Redesigning a minibinder against a Streptomyces carrier domain-containing protein

Our target is a carrier domain-containing protein from Streptomyces, or possibly one domain of it. Its site is mostly helical, with many acidic side chains around a few hydrophobic ones.

Here is the target sequence: MNAPDSPDVLIRSAAASIAGRLAGEKGPVEALRSVVHMVDNDEAELAVDDLVRVIEFFGIRIRRTEHDQIVAAAAQLDALDSLTEVGVDRFIDD

And here is our starting minibinder, 63 residues long: MEVYSDEFAEYARYELPKLIAELNGEPFEEVAEAVDRSELTVDEILELIRELLREYRRRRRAA

Folding the sequences together gives this model.
């Protein structure tokens, strides 16, 4: 059994994957960098809260894999309520 | 000092009053007006957002 990825790894991976599709959209990319900055400063729990708000504000479409990474990070950080309040699953683009 | 895009600045100026309104139970429009009049820089707004996210999480953990 493999150890689960840390919240830091999960958040960085999701943010990088999302940002890769948003090349040329400065605002959303800057916001995702701000999220990663929080992770880099050992504030992953705040980063999750900010990430879901960024997704909502910019209407960012996310893949199910990215959504699952965010959920897994939030579960480890006891931040799942932020996801449900935003309704982040609304932004999954199957 | 980074120069922020108009779109990111717009996010910051939206998110700060949204968090204040949420935490204090105040109407968003009144708080947004006050934030607009405050003449805060984007950097100042971002720091306040981080402080409010810390408070938001503190209240949820205390519940």
């Amino acid at each position: 059994m493999n150890a689960p990825d840390s919240p830091d790894v999960l958040i960085r991976s999701a943010a990088a994957s999302i940002a890769g599709r948003l090349a040329g959209e400065k605002g959303p990319v800057e916001a995702l960098r701000s999220v990663v900055h929080m992770v880099d400063n050992d504030e992953a729990e705040l980063a999750v809260d900010d990430l879901v708000r960024v997704i909502e504000f910019f209407g960012i479409r996310i893949r199910r894999t990215e959504h699952d990474q965010i959920v897994a990070a939030a579960a480890q950080l006891d931040a799942l309520d932020s996801l449900t309040e935003v309704g982040v699953d609304r932004f999954i683009d199957d | 000092m980074e120069v922020y895009s108009d779109e990111f600045a717009e996010y910051a100026r939206y998110e700060l009053p949204k968090l204040i309104a949420e935490l204090n139970g105040e109407p968003f429009e009144e708080v947004a007006e006050a934030v607009d009049r405050s003449e805060l820089t984007v950097d100042e707004i971002l720091e306040l957002i981080r402080e409010l996210l810390r408070e938001y999480r503190r209240r949820r953990r205390a519940a």

The binder meets the target mainly through its first and third helices. Each round makes one replacement in the working design, meaning the best binder so far. All structures and binding outcomes here are computed predictions, with no measurements behind them.

We begin on the binder's first helix with Phe8→Asp, and predicted affinity falls sharply. The phenylalanine rests against the target's Glu30 and Ala31; with aspartate, the binder cannot be placed reliably. Losing the ring and putting an acid beside a glutamate probably both hurt.

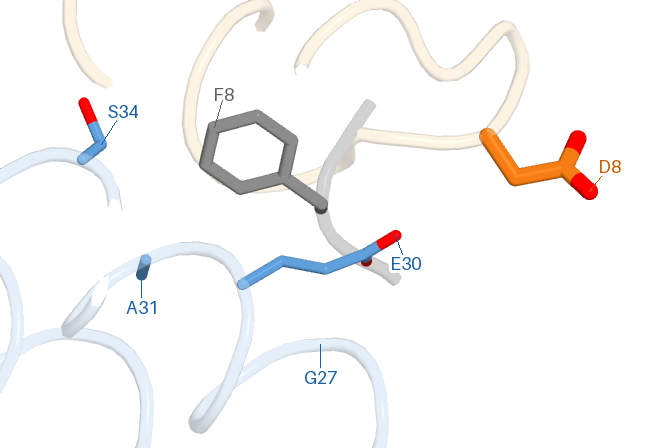
Phe8→Asp overlaid on the earlier pose near Glu30 and Ala31, with the old side chain gray, the new one orange and target residues blue. Dashes in these pictures mark polar contacts in a single prediction; the text follows the consensus of the predictions, so the two can differ.

With Phe8→Ala, predicted binding is weaker. Alanine still touches the target's Glu30 but no longer reaches its Ala31. Contacts also shift elsewhere, but the simplest reading is that a methyl group covers too little of this surface.

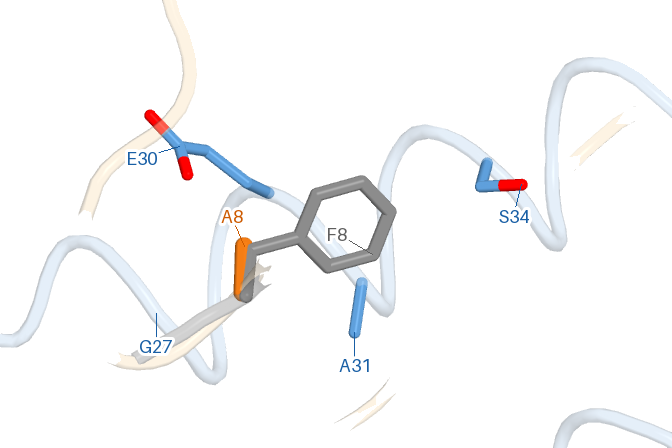
Phe8→Ala beside target Glu30 and Ala31.

Next comes Glu10→Tyr, and the modelled interface deteriorates badly. The glutamate only grazes the target's Phe57, yet the tyrosine variant has no dependable bound arrangement. So faint a contact does not explain the loss.

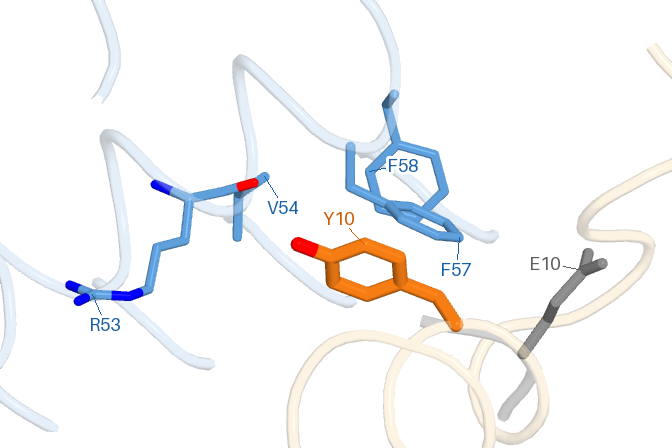
Glu10→Tyr overlaid on the earlier pose, near target Phe57.

Leu19→Tyr gives much lower predicted affinity. Leucine hardly reaches the target's Arg53, whereas tyrosine lies against it and forms a hydrogen bond. But that arginine loses its salt bridge to binder Glu15 and now sits near the positive binder Lys18, so the new contact may come at the cost of worse charge pairing.

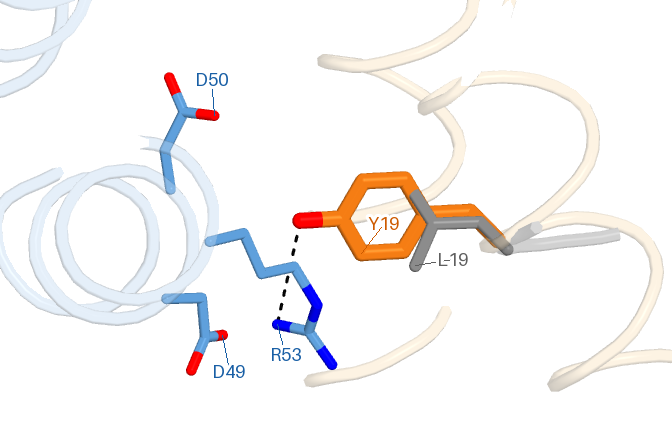
Leu19→Tyr beside target Arg53.

When we try Phe8→Val, predicted affinity falls. Valine touches the target's Gly27 and Glu30 but gives up Ala31. Being hydrophobic seems insufficient without the reach of the ring.

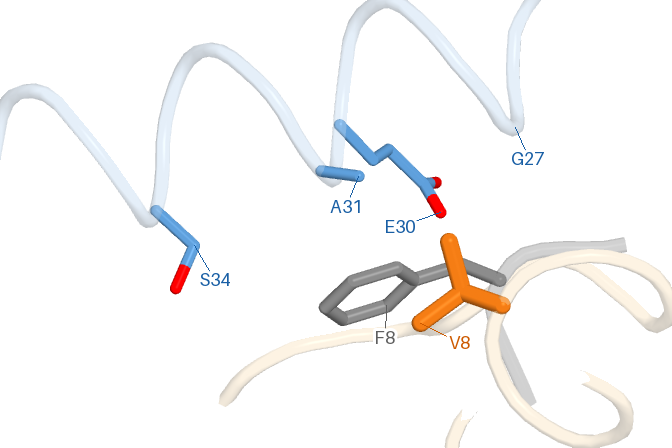
Phe8→Val with target Gly27, Glu30 and Ala31.

On the binder's third helix, Leu53→Phe leaves predicted affinity about the same. Leucine contacts the target's Asp50, and the ring adds its Leu46, Asp49 and Arg53. Losses elsewhere, including the salt bridge from binder Glu22 to target Arg53, may offset this. We keep leucine.

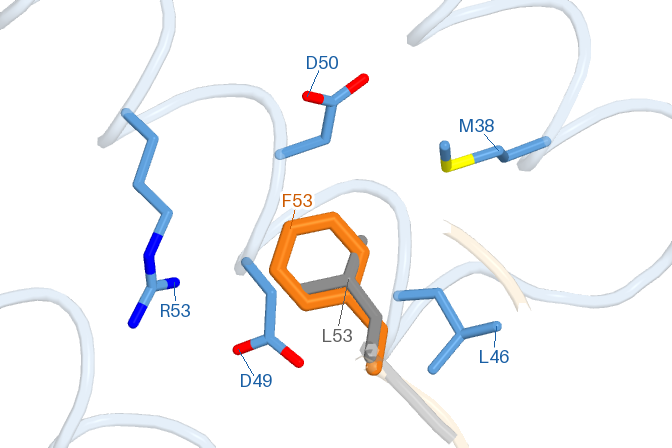
Leu53→Phe among target Leu46, Asp49, Asp50 and Arg53.

Leu19→Pro makes predicted binding far weaker. The leucine only brushes the target's Arg53, yet the variant finds no convincing placement. Proline lacks the backbone hydrogen that a helix uses for bonding, so the damage is probably to the binder's own structure.

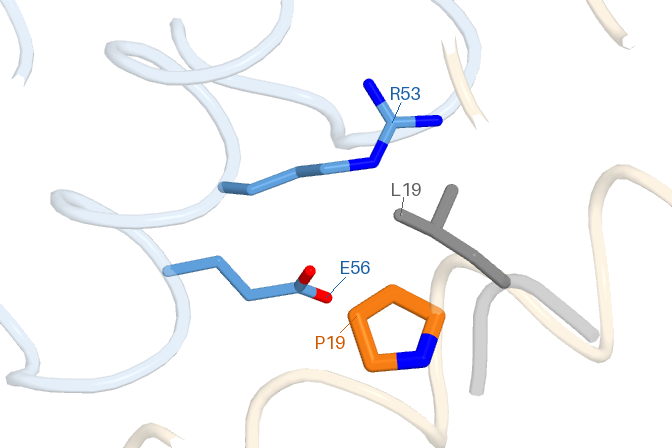
Leu19→Pro overlaid on the earlier pose, near target Arg53 and Glu56.

For Phe8→Lys, predicted affinity is much lower. You might expect a salt bridge with the target's Glu30, but none appears, and lysine keeps only the contact with target Ala31. A flexible, charged chain seems a poor substitute for a flat ring.

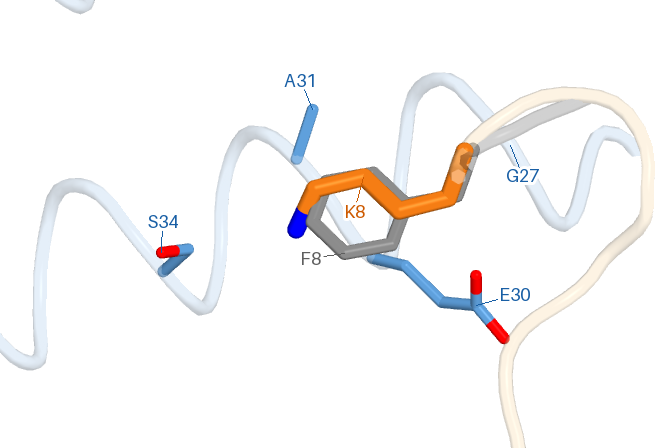
Phe8→Lys beside target Glu30 and Ala31.

The next round is Glu15→Phe, with predicted binding essentially unchanged. The ring gives up glutamate's salt bridge to the target's Arg53 but lies against both that arginine and target Asp50. Perhaps packing compensates, or the bridge is worth little. The replacement is not carried forward.

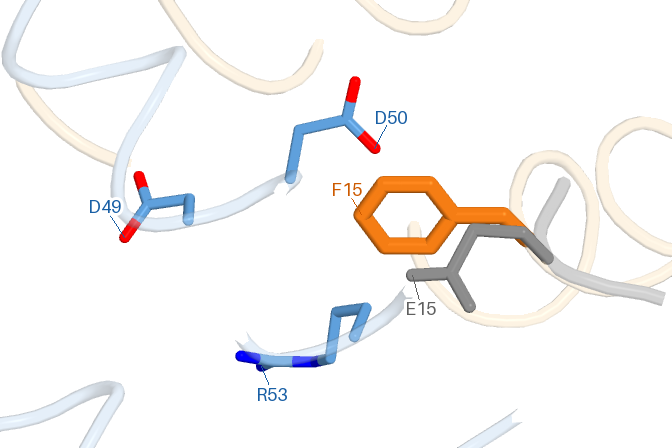
Glu15→Phe beside target Asp50 and Arg53.

Predicted affinity falls steeply with Tyr11→Lys. The tyrosine does two jobs, hydrogen bonding to the target's Asp50 and nestling against its Val54, Phe57 and Phe58. The lysine variant has no reliable docked position, plausibly because a charge suits that hydrophobic patch so poorly.

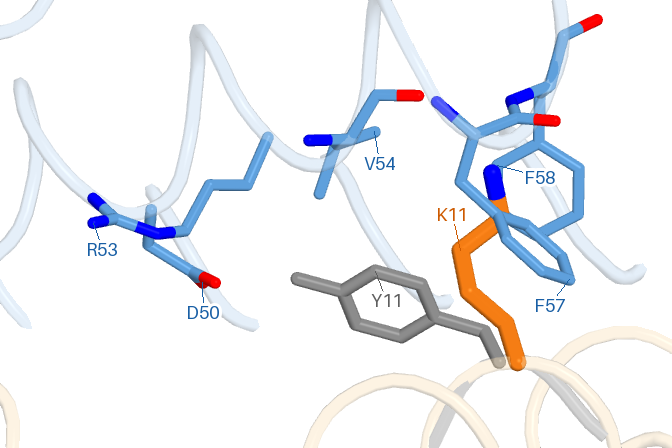
Tyr11→Lys overlaid on the earlier pose, near target Asp50, Val54, Phe57 and Phe58.

Now take Phe8→Thr, where the modelled interface deteriorates. Threonine hydrogen bonds to the target's Glu30 and the backbone of its Gly27. These bonds, which compete with water, apparently cannot repay the ring's lost packing on target Glu30 and Ala31.

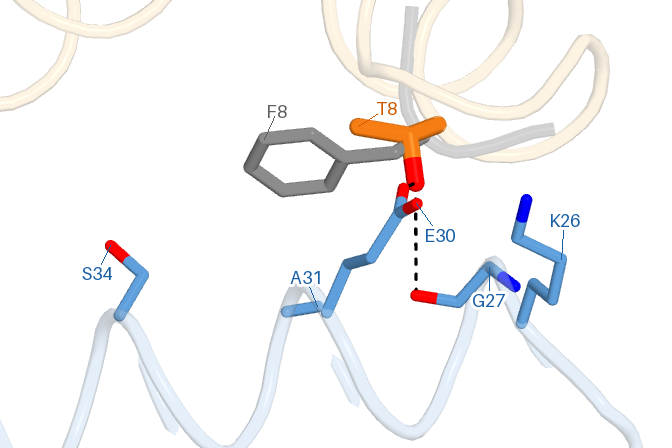
Phe8→Thr with target Gly27, Glu30 and Ala31.

With Tyr11→Gln, predicted binding is much weaker. Glutamine could in principle hydrogen bond to the target's Asp50, as tyrosine does, but no trustworthy complex emerges. Together with the lysine result, this suggests that covering the hydrophobic patch matters.

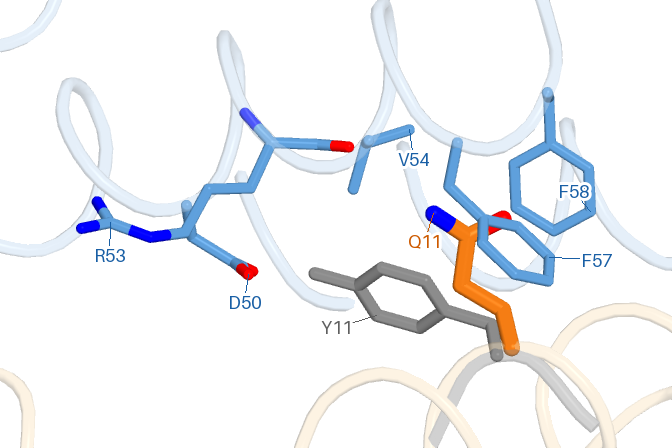
Tyr11→Gln overlaid on the earlier pose, near target Asp50, Val54, Phe57 and Phe58.

Leu53→His lowers predicted affinity. Histidine touches the target's Leu46 and Asp49 but leaves its Asp50, which both leucine and phenylalanine contact. Either that loss or the greater polarity could be responsible. Our working design is still the starting sequence.

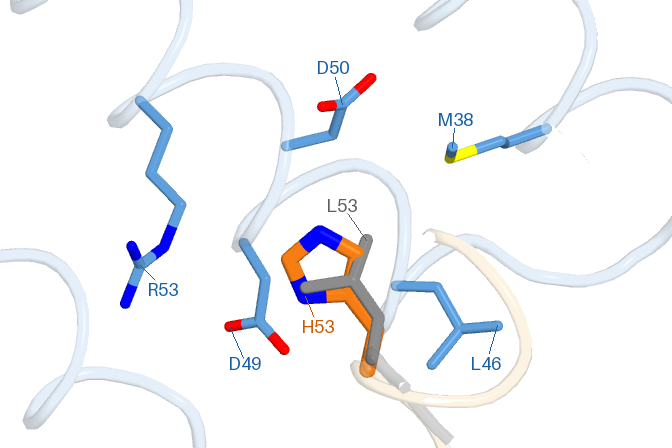
Leu53→His among target Leu46, Asp49 and Asp50.

Further along that helix we try Arg60→Lys, and predicted affinity rises. Arginine forms salt bridges with the target's Asp81 and Glu85; lysine here keeps only the latter. Meanwhile binder Tyr56 and Arg57 gain contacts with target Asp49, and binder Arg50 hydrogen bonds to target Ser34. Other contacts are lost, but the smaller side chain may let the helix settle better. Lys60 joins the working design.

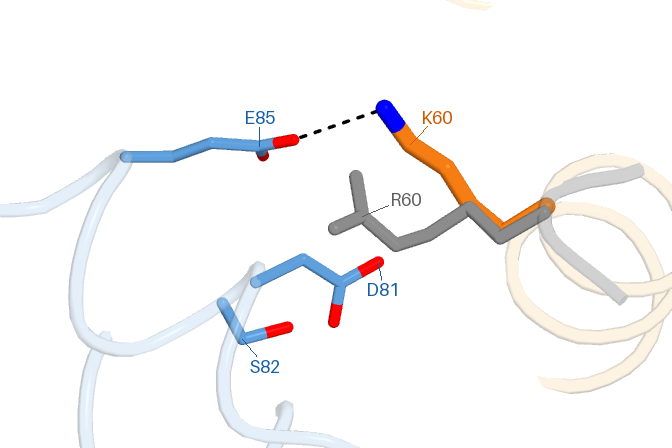
Arg60→Lys beside target Asp81 and Glu85.

On that background, Glu15→Gln makes predicted binding stronger. Glutamine stays against the target's Arg53 without the salt bridge, and binder Phe8 and Tyr56 gain packing on target Ser34 and Glu85, respectively. Binder Lys18, however, loses its bridge to target Glu56 and approaches that positive arginine, so the contacts explain the gain only partly. As with phenylalanine, the charge at this position looks dispensable. We keep Gln15.

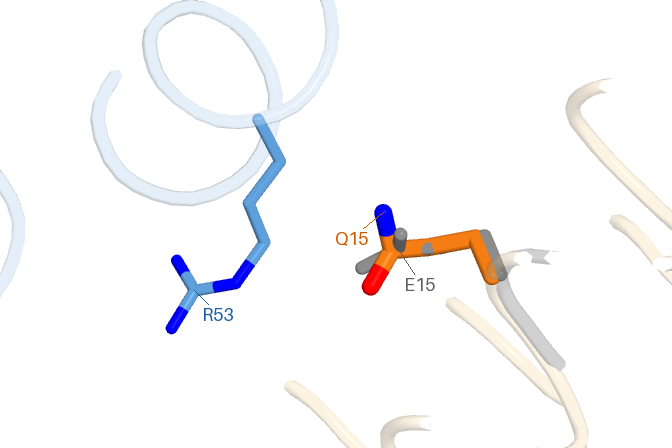
Glu15→Gln beside target Arg53.

After Asp6→Pro, predicted affinity holds about level. Neither residue makes a lasting target contact, and proline is generally easier to accommodate at the start of a helix, as here, than further in. The working design retains aspartate.

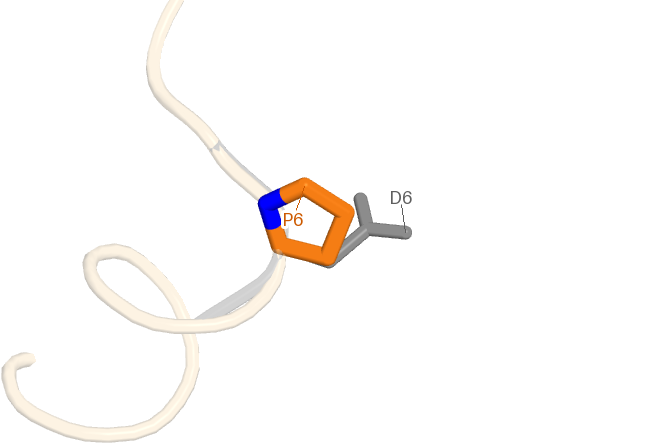
Asp6→Pro, with no target residue close enough to draw.

We revisit Phe8→Ala in the updated working design, and predicted affinity falls sharply. The ring now covers the target's Glu30, Ala31 and Ser34, while alanine reaches only the first. Having more packing to lose may explain why the penalty is larger than before.

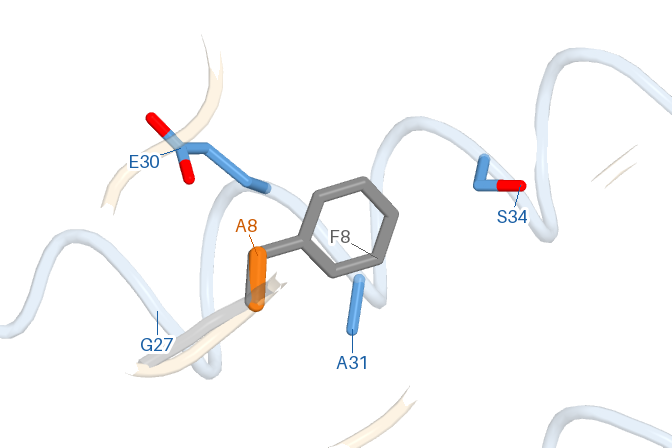
Phe8→Ala with target Glu30, Ala31 and Ser34.

Glu10→Lys makes little difference to predicted binding. Glutamate by now leans on the target's Phe57, which lysine merely skims. Neither that contact nor the sign of the charge seems decisive, and glutamate stays.

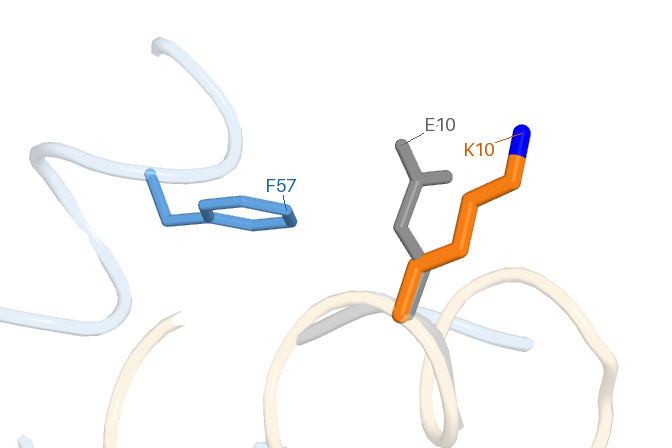
Glu10→Lys beside target Phe57.

With Arg57→Glu on the third helix, the modelled interface improves. Arginine bridges to the target's Asp49 and Asp81, touches its Ala79 and hydrogen bonds to its Ser82. Glutamate instead lies against target Glu45 and Asp49, close to the latter's negative charge, which hardly explains a gain. The benefit may come from binder Arg61, which gains a salt bridge to target Asp78 and a hydrogen bond to its backbone. We keep Glu57.

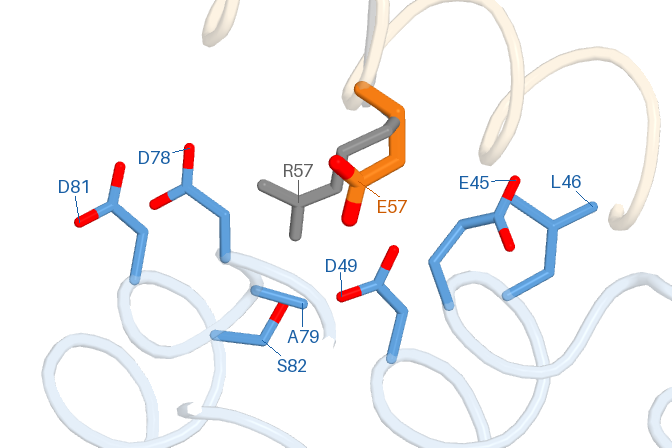
Arg57→Glu among target Glu45, Asp49, Asp78 and Asp81.

The best design overall is therefore Glu15→Gln + Arg57→Glu + Arg60→Lys, with a confidently modelled interface and far higher predicted affinity than the start.

Its sequence is: MEVYSDEFAEYARYQLPKLIAELNGEPFEEVAEAVDRSELTVDEILELIRELLREYERRKRAA

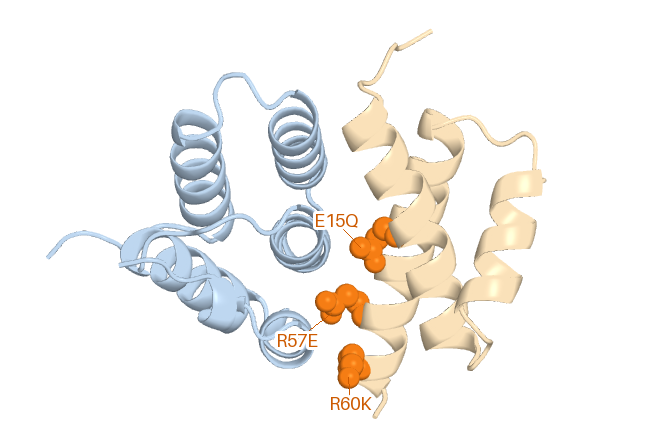
The final complex, with the target pale blue, the binder pale orange and the changed side chains as orange spheres.

So what does this target want? On the binder's first helix, the predictions favor two aromatic anchors: Phe8 against the target's Glu30, Ala31 and Ser34, and Tyr11 against its Val54, Phe57 and Phe58, with a hydrogen bond to its Asp50. They also prefer neutral glutamine at binder position 15, beside target Arg53.

On the third helix, they favor leucine or phenylalanine at 53, glutamate at 57 and lysine at 60. In the final model, binder Lys60 pairs with target Asp81 and Glu85, binder Arg54 and Arg61 pair with target Glu43 and Asp78, and binder Tyr56 hydrogen bonds to target Ser82 and Glu85, though positions 54, 56 and 61 go untested.

The predictions argue against small, polar or charged substitutes for the aromatic anchors, tyrosine at binder position 10 or 19, proline at 19 and histidine at 53. And acidic as this site is, they give no reason simply to maximize positive charge or salt bridges.